Varying a minibinder against a Microviridae nonstructural protein

Our target was a nonstructural protein, or possibly one domain of it, from an unclassified member of the Microviridae.

Target sequence: MMLKMFSIRDSKAEVYYSPFFAKSHGEAERNFRELTNDQKSTVSKYPEDFDLYYLGTYDDSTGKLAPVDTPQHLMKAVNVVNQKPTSLEQ

The site spanned strands carrying L3, F20, F21, Y58 and L65, their neighboring loops, and a helical stretch presenting E27, N31, E34 and L35. Against it we had a minibinder of 87 residues.

Starting design: SDDEITPASLRRAQALARRVRAGERLSPEDEIVFGALFTIAFLSHRDAGGSRETFRRDPEFSEIIAAMRDLMARDPRNIPYEMIVGN

The binder's helix 2 lay across target F21 and Y58, while its helix 5 met target F20 and L35. Each step made one mutation in the running best, and only an improvement was carried forward. Nothing here rests on binding measurements, since structures and outcomes alike were predicted.

Step 1. I40F was inferior to the starting design by the score. In helix 2, the isoleucine had packed against target M1, L3 and D60, and phenylalanine kept M1 and D60 but lost L3. The ring probably fitted this spot less well, and a new salt bridge from binder D47 to target K23 did not make up the difference.

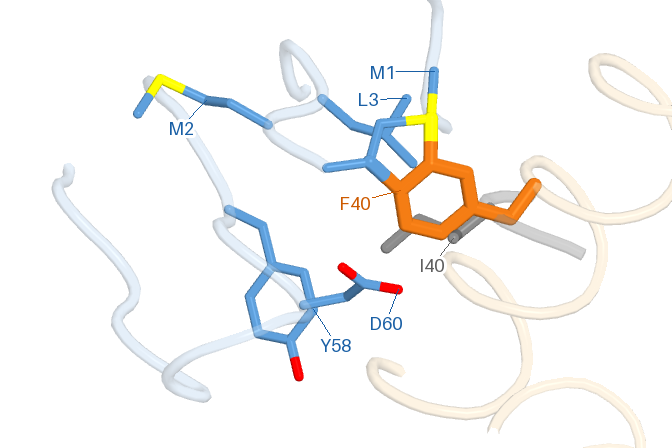
I40F beside target M1, L3, Y58 and D60, with the old side chain gray, the new one orange and target residues blue. Dashes in these pictures mark polar contacts in a single prediction; only those that persist from model to model count as bonds in the text.

Step 2. A36V was computed to be neutral, so alanine stayed. Both side chains rested on target F21 and Y58 from helix 2. This aromatic patch apparently had room for two more methyl groups but offered them no new partner.

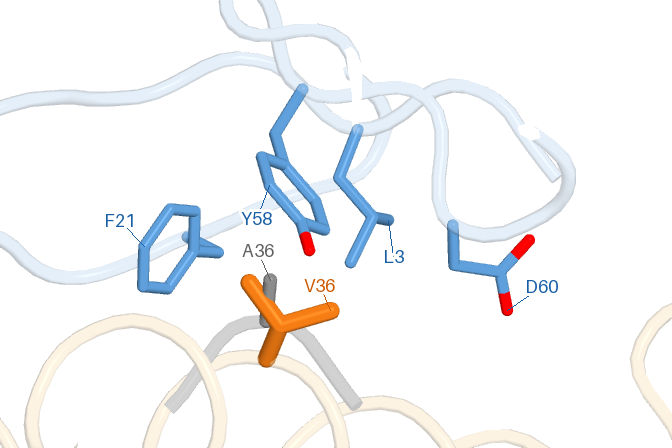
A36V with target L3, F21, Y58 and D60.

Step 3. With N78A, the score was about level, and the mutation was not kept. This loop position gave up its hydrogen bond to target S18, and binder Y81 lost one to the backbone of target P19. Those bonds may have been worth little, as often happens where water can substitute.

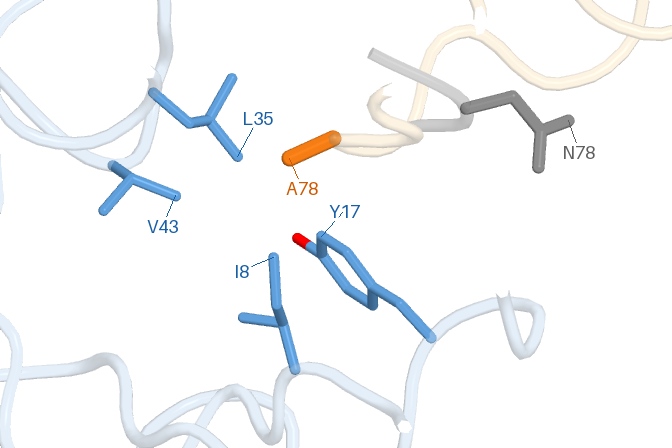
N78A near target I8, Y17, L35 and V43, with the old binder laid onto the new pose.

Step 4. M83I was superior by the score and became the running best. In helix 5, methionine had touched target N31 and E34, and isoleucine added L35. A branched, less flexible side chain plausibly sat better against that leucine. Elsewhere, binder D3 came into contact with target K23.

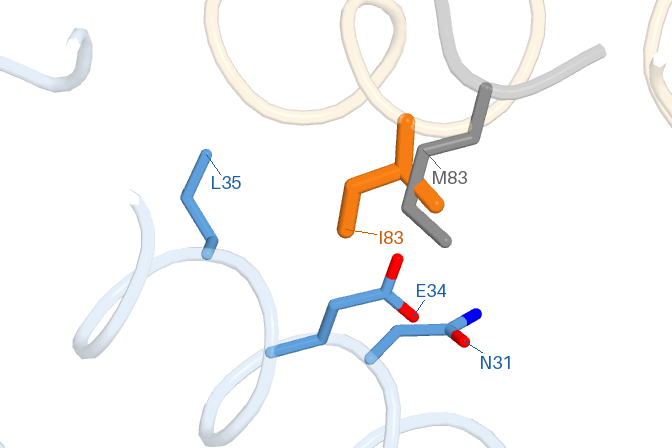
M83I with target N31, E34 and L35.

Step 5. D2E left the score essentially unchanged and was set aside. Neither acid made lasting contact with the target from this loop, so lengthening the side chain presumably had little to act on.

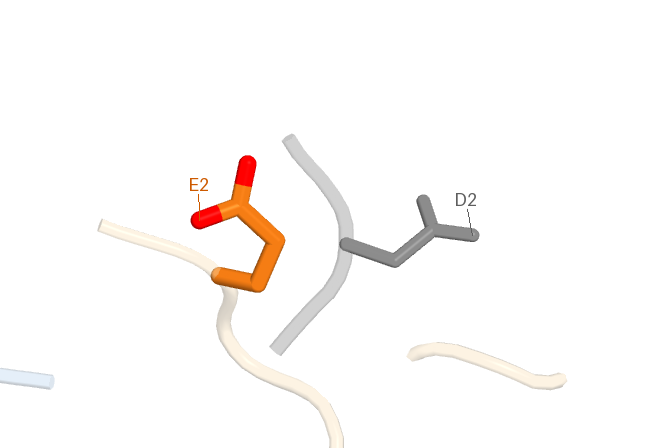
D2E with the old binder laid onto the new pose and no target residue close enough to draw.

Step 6. E82R was computed to be strongly favorable and joined M83I in the running best. The helix 5 glutamate had sat near target D38, placing two negative charges together, whereas arginine lay against target L35. Relief of that repulsion likely helped, as may the packing of arginine's long stem. Among other shifts, binder I32 gained target F21 and L65, while binder N78 and Y81 lost hydrogen bonds.

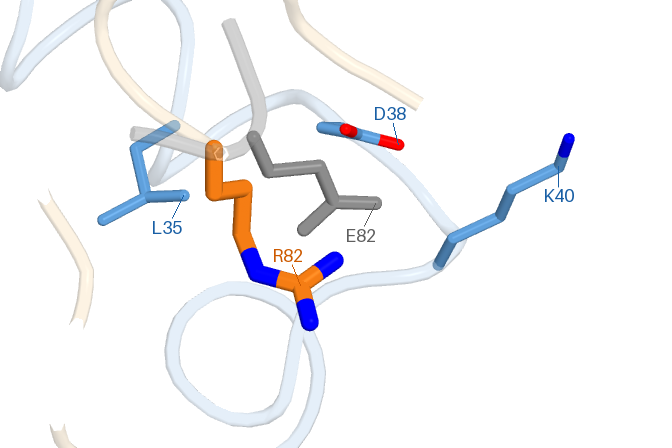
E82R with target L35, D38 and K40.

Step 7. By the score, L37W was inferior. The helix 2 leucine had only grazed target Y58, and tryptophan found no stable partner. Binder I32 also lost target P19, F21 and L65, and binder R46 came near the like-charged target R30. The bulky ring may have shifted how the helix sat.

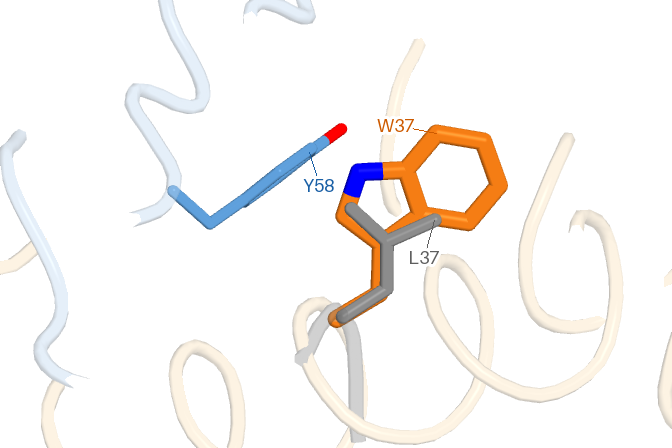
L37W beside target Y58.

Step 8. E29I was computed to be unfavorable. The glutamate in helix 2 had just brushed target L65, and isoleucine made no lasting contact despite being hydrophobic. Binder S9 gained a hydrogen bond to target D60, while binder N87 lost one to target D38. These contacts did not clearly explain the result.

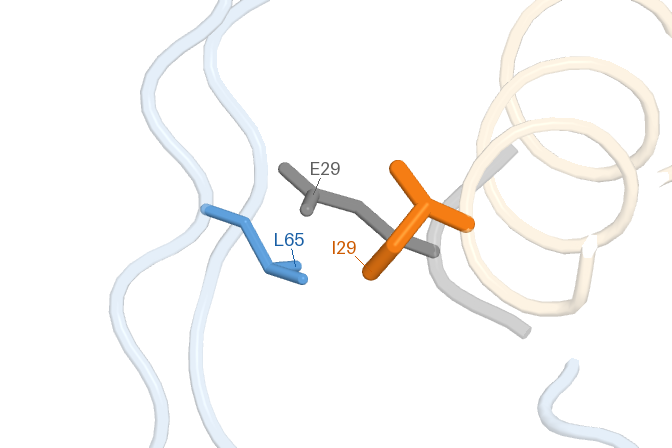
E29I beside target L65.

Step 9. L43M came out inferior to the running best. Methionine kept this helix 2 position's contact with target K23 and also reached M1 and L3. However, amid gains and losses elsewhere, binder T39 let go of target L3. The longer, more flexible side chain may have competed for surface that its neighbor already covered.

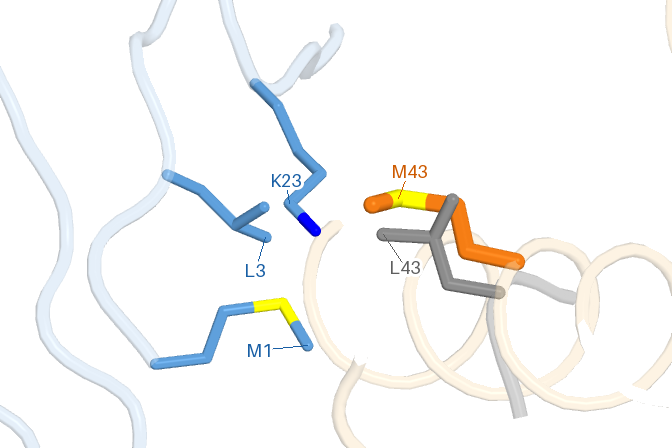
L43M with target M1, L3 and K23.

Step 10. I79Y was far inferior by the score. From helix 5, isoleucine had nestled among target I8, Y17 and F20, and tyrosine left all three for L35 and S41. Binder I83 lost target F20 as well. The ring was probably too large for the hydrophobic recess that isoleucine had filled.

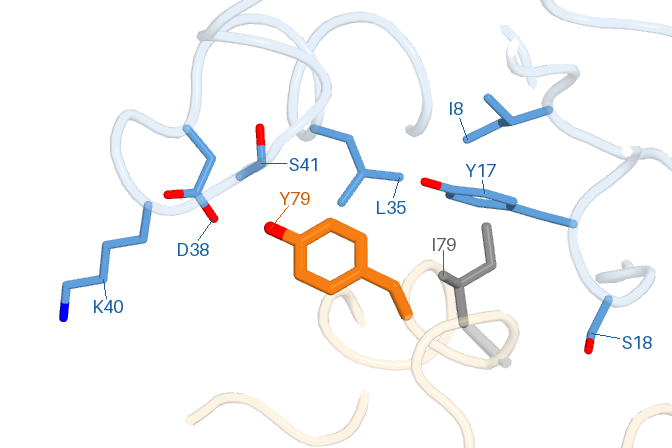
I79Y with target I8, Y17, L35 and S41.

Step 11. I32T was computed to be favorable and was carried forward, giving I32T+E82R+M83I. Threonine in helix 2 kept the same target partners, P19, F21 and L65. The gains lay elsewhere: binder S9 hydrogen-bonded to target D60, binder R12 bonded to the backbone of target G63, and binder L37 settled against target Y58. A smaller side chain may have let helices 1 and 2 seat more closely.

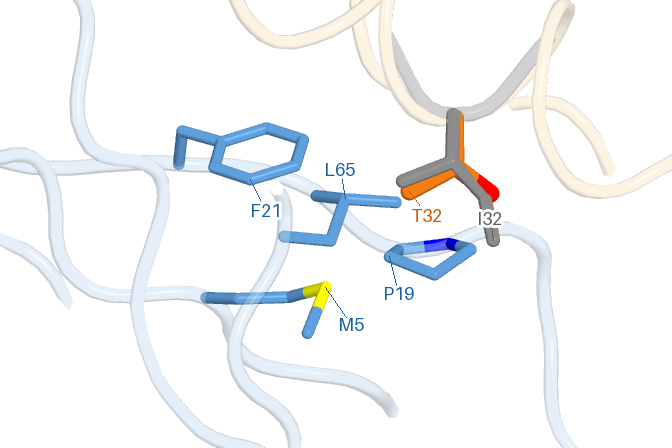
I32T with target M5, P19, F21 and L65.

Step 12. For D3L, the computed effect was unfavorable. The loop aspartate had touched target M1 and K23, forming a salt bridge with the lysine. Leucine retained only M1, which suggested that the charge pair mattered more here than added hydrophobic surface.

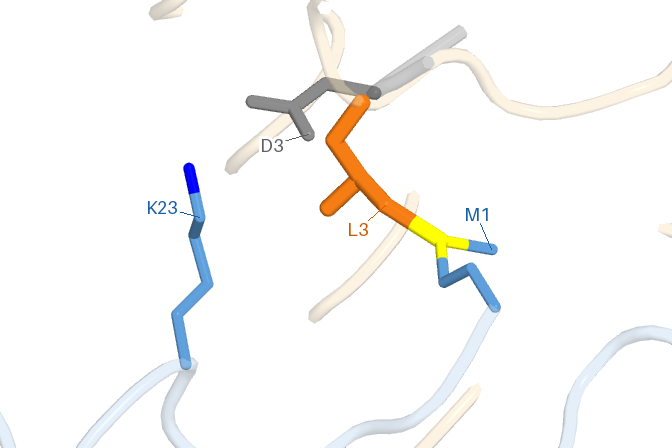
D3L with target M1 and K23.

Step 13. I83R was computed to be strongly unfavorable. Arginine formed a salt bridge with target E34 but surrendered the packing that isoleucine by now had against target F20 and N31. The bonds from binder S9 and R12 to target D60 and G63 also disappeared. This helix 5 position seemed to need a compact hydrophobic fit more than a complementary charge.

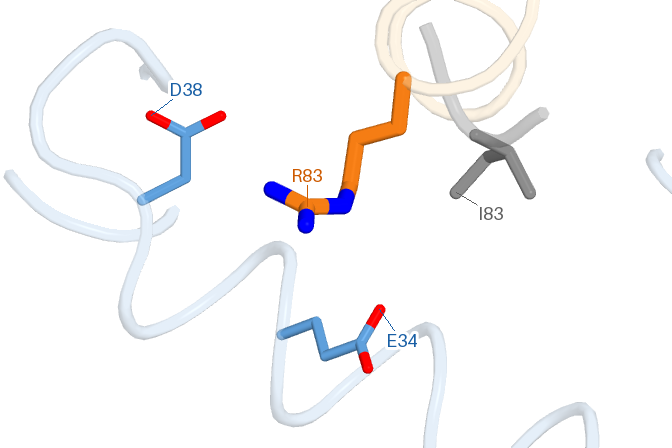
I83R near target E34 and D38, with the old binder laid onto the new pose.

Step 14. P80W was inferior by a wide margin. Tryptophan kept proline's contact with target F20 and added N31, yet binder S9, R12 and L37 lost their links to target D60, G63 and Y58. Extra bulk in helix 5, or the loss of proline's backbone constraint, may have disturbed the whole pose.

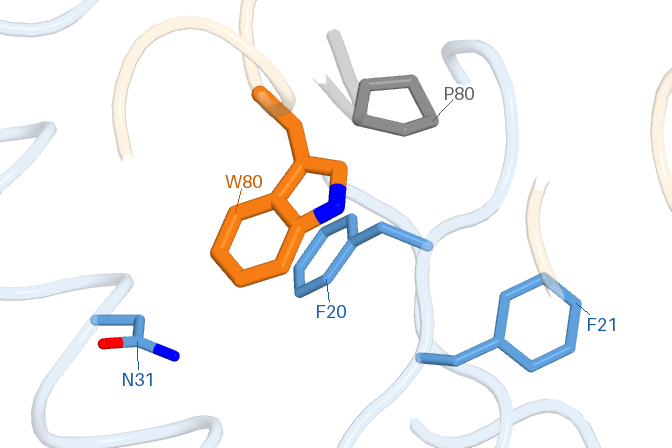
P80W near target F20, F21 and N31, with the old binder laid onto the new pose.

Step 15. T32V was about equal by the score, so threonine remained. Valine has nearly the same shape and met the same target residues, P19, F21 and L65. That pointed to size, more than the hydroxyl group, as threonine's advantage over isoleucine.

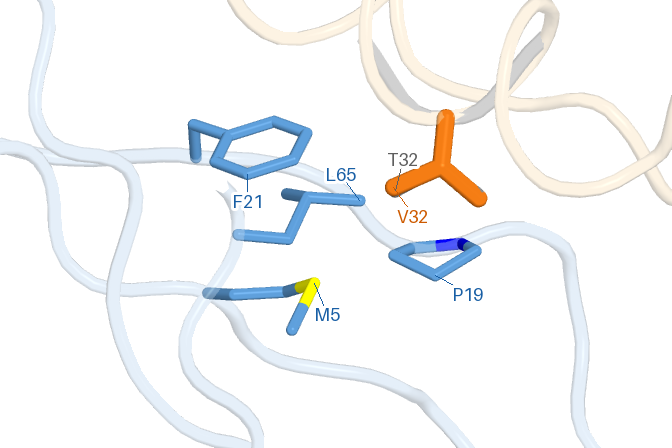
T32V with target M5, P19, F21 and L65.

Step 16. E29K was inferior by the score. Like glutamate, lysine only skimmed target L65, but binder R12 lost its hydrogen bonds to target Y58 and the G63 backbone. Since both replacements at position 29 removed an acid, the glutamate may have helped indirectly, perhaps by steadying binder R12.

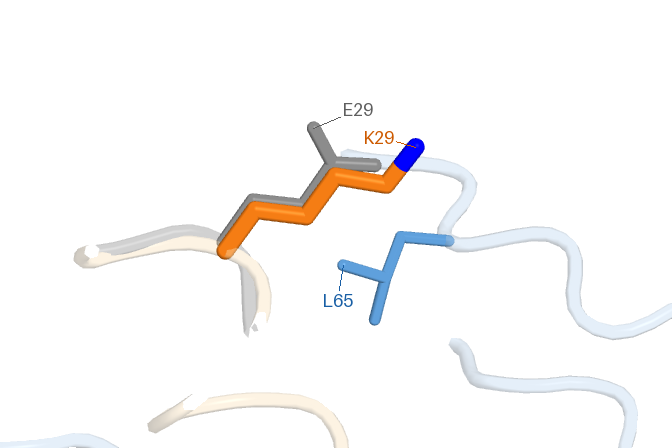
E29K beside target L65.

Step 17. The computed effect of R52Q was strongly unfavorable. Arginine had reached from helix 3 to form a salt bridge with target E34, whereas neutral glutamine held no contact. Binder S9, R12 and L37 also lost interactions, so the charge pair may have helped hold the entire binder in position.

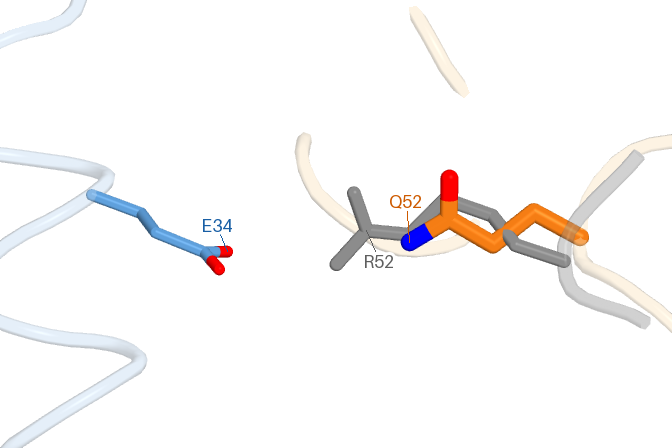
R52Q beside target E34.

The overall best was therefore I32T+E82R+M83I, which was far superior to the starting design by the score and had a confidently predicted interface.

Final design: SDDEITPASLRRAQALARRVRAGERLSPEDETVFGALFTIAFLSHRDAGGSRETFRRDPEFSEIIAAMRDLMARDPRNIPYRIIVGN

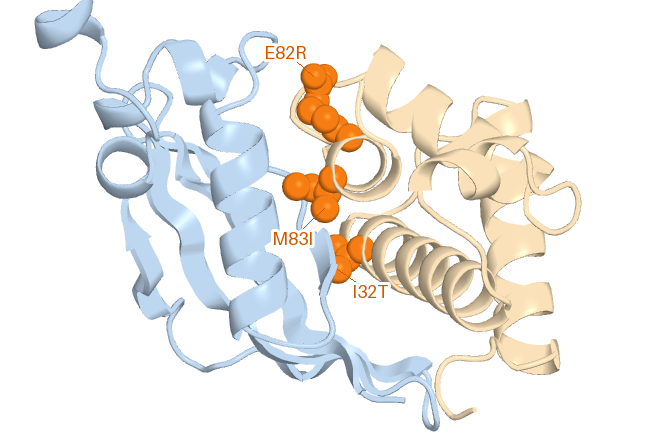
The final complex, with the target pale blue, the binder pale orange and the side chains changed by I32T+E82R+M83I as orange spheres.

So what did this target want from a binder? Over target F21, Y58 and L65, the predictions favored modest side chains on helix 2: threonine or valine at 32, alanine or valine at 36, and leucine at 37. Toward target M1, L3 and K23, they preferred isoleucine at 40 and leucine at 43. Around target F20, they favored compact nonpolar residues on helix 5, namely I79, P80 and I83.

Around that packing, the predictions favored complementary charge: binder D3 by target K23, binder R52 by target E34, and arginine instead of glutamate at 82, near target D38. They also preferred to keep binder E29, and the hydrogen bonds from binder S9 and R12 accompanied the best pose. The things to avoid, by these predictions, were aromatic bulk at binder positions 37, 40, 79 and 80, removing the charges at 3 and 52, and trading the packing at 83 for a salt bridge.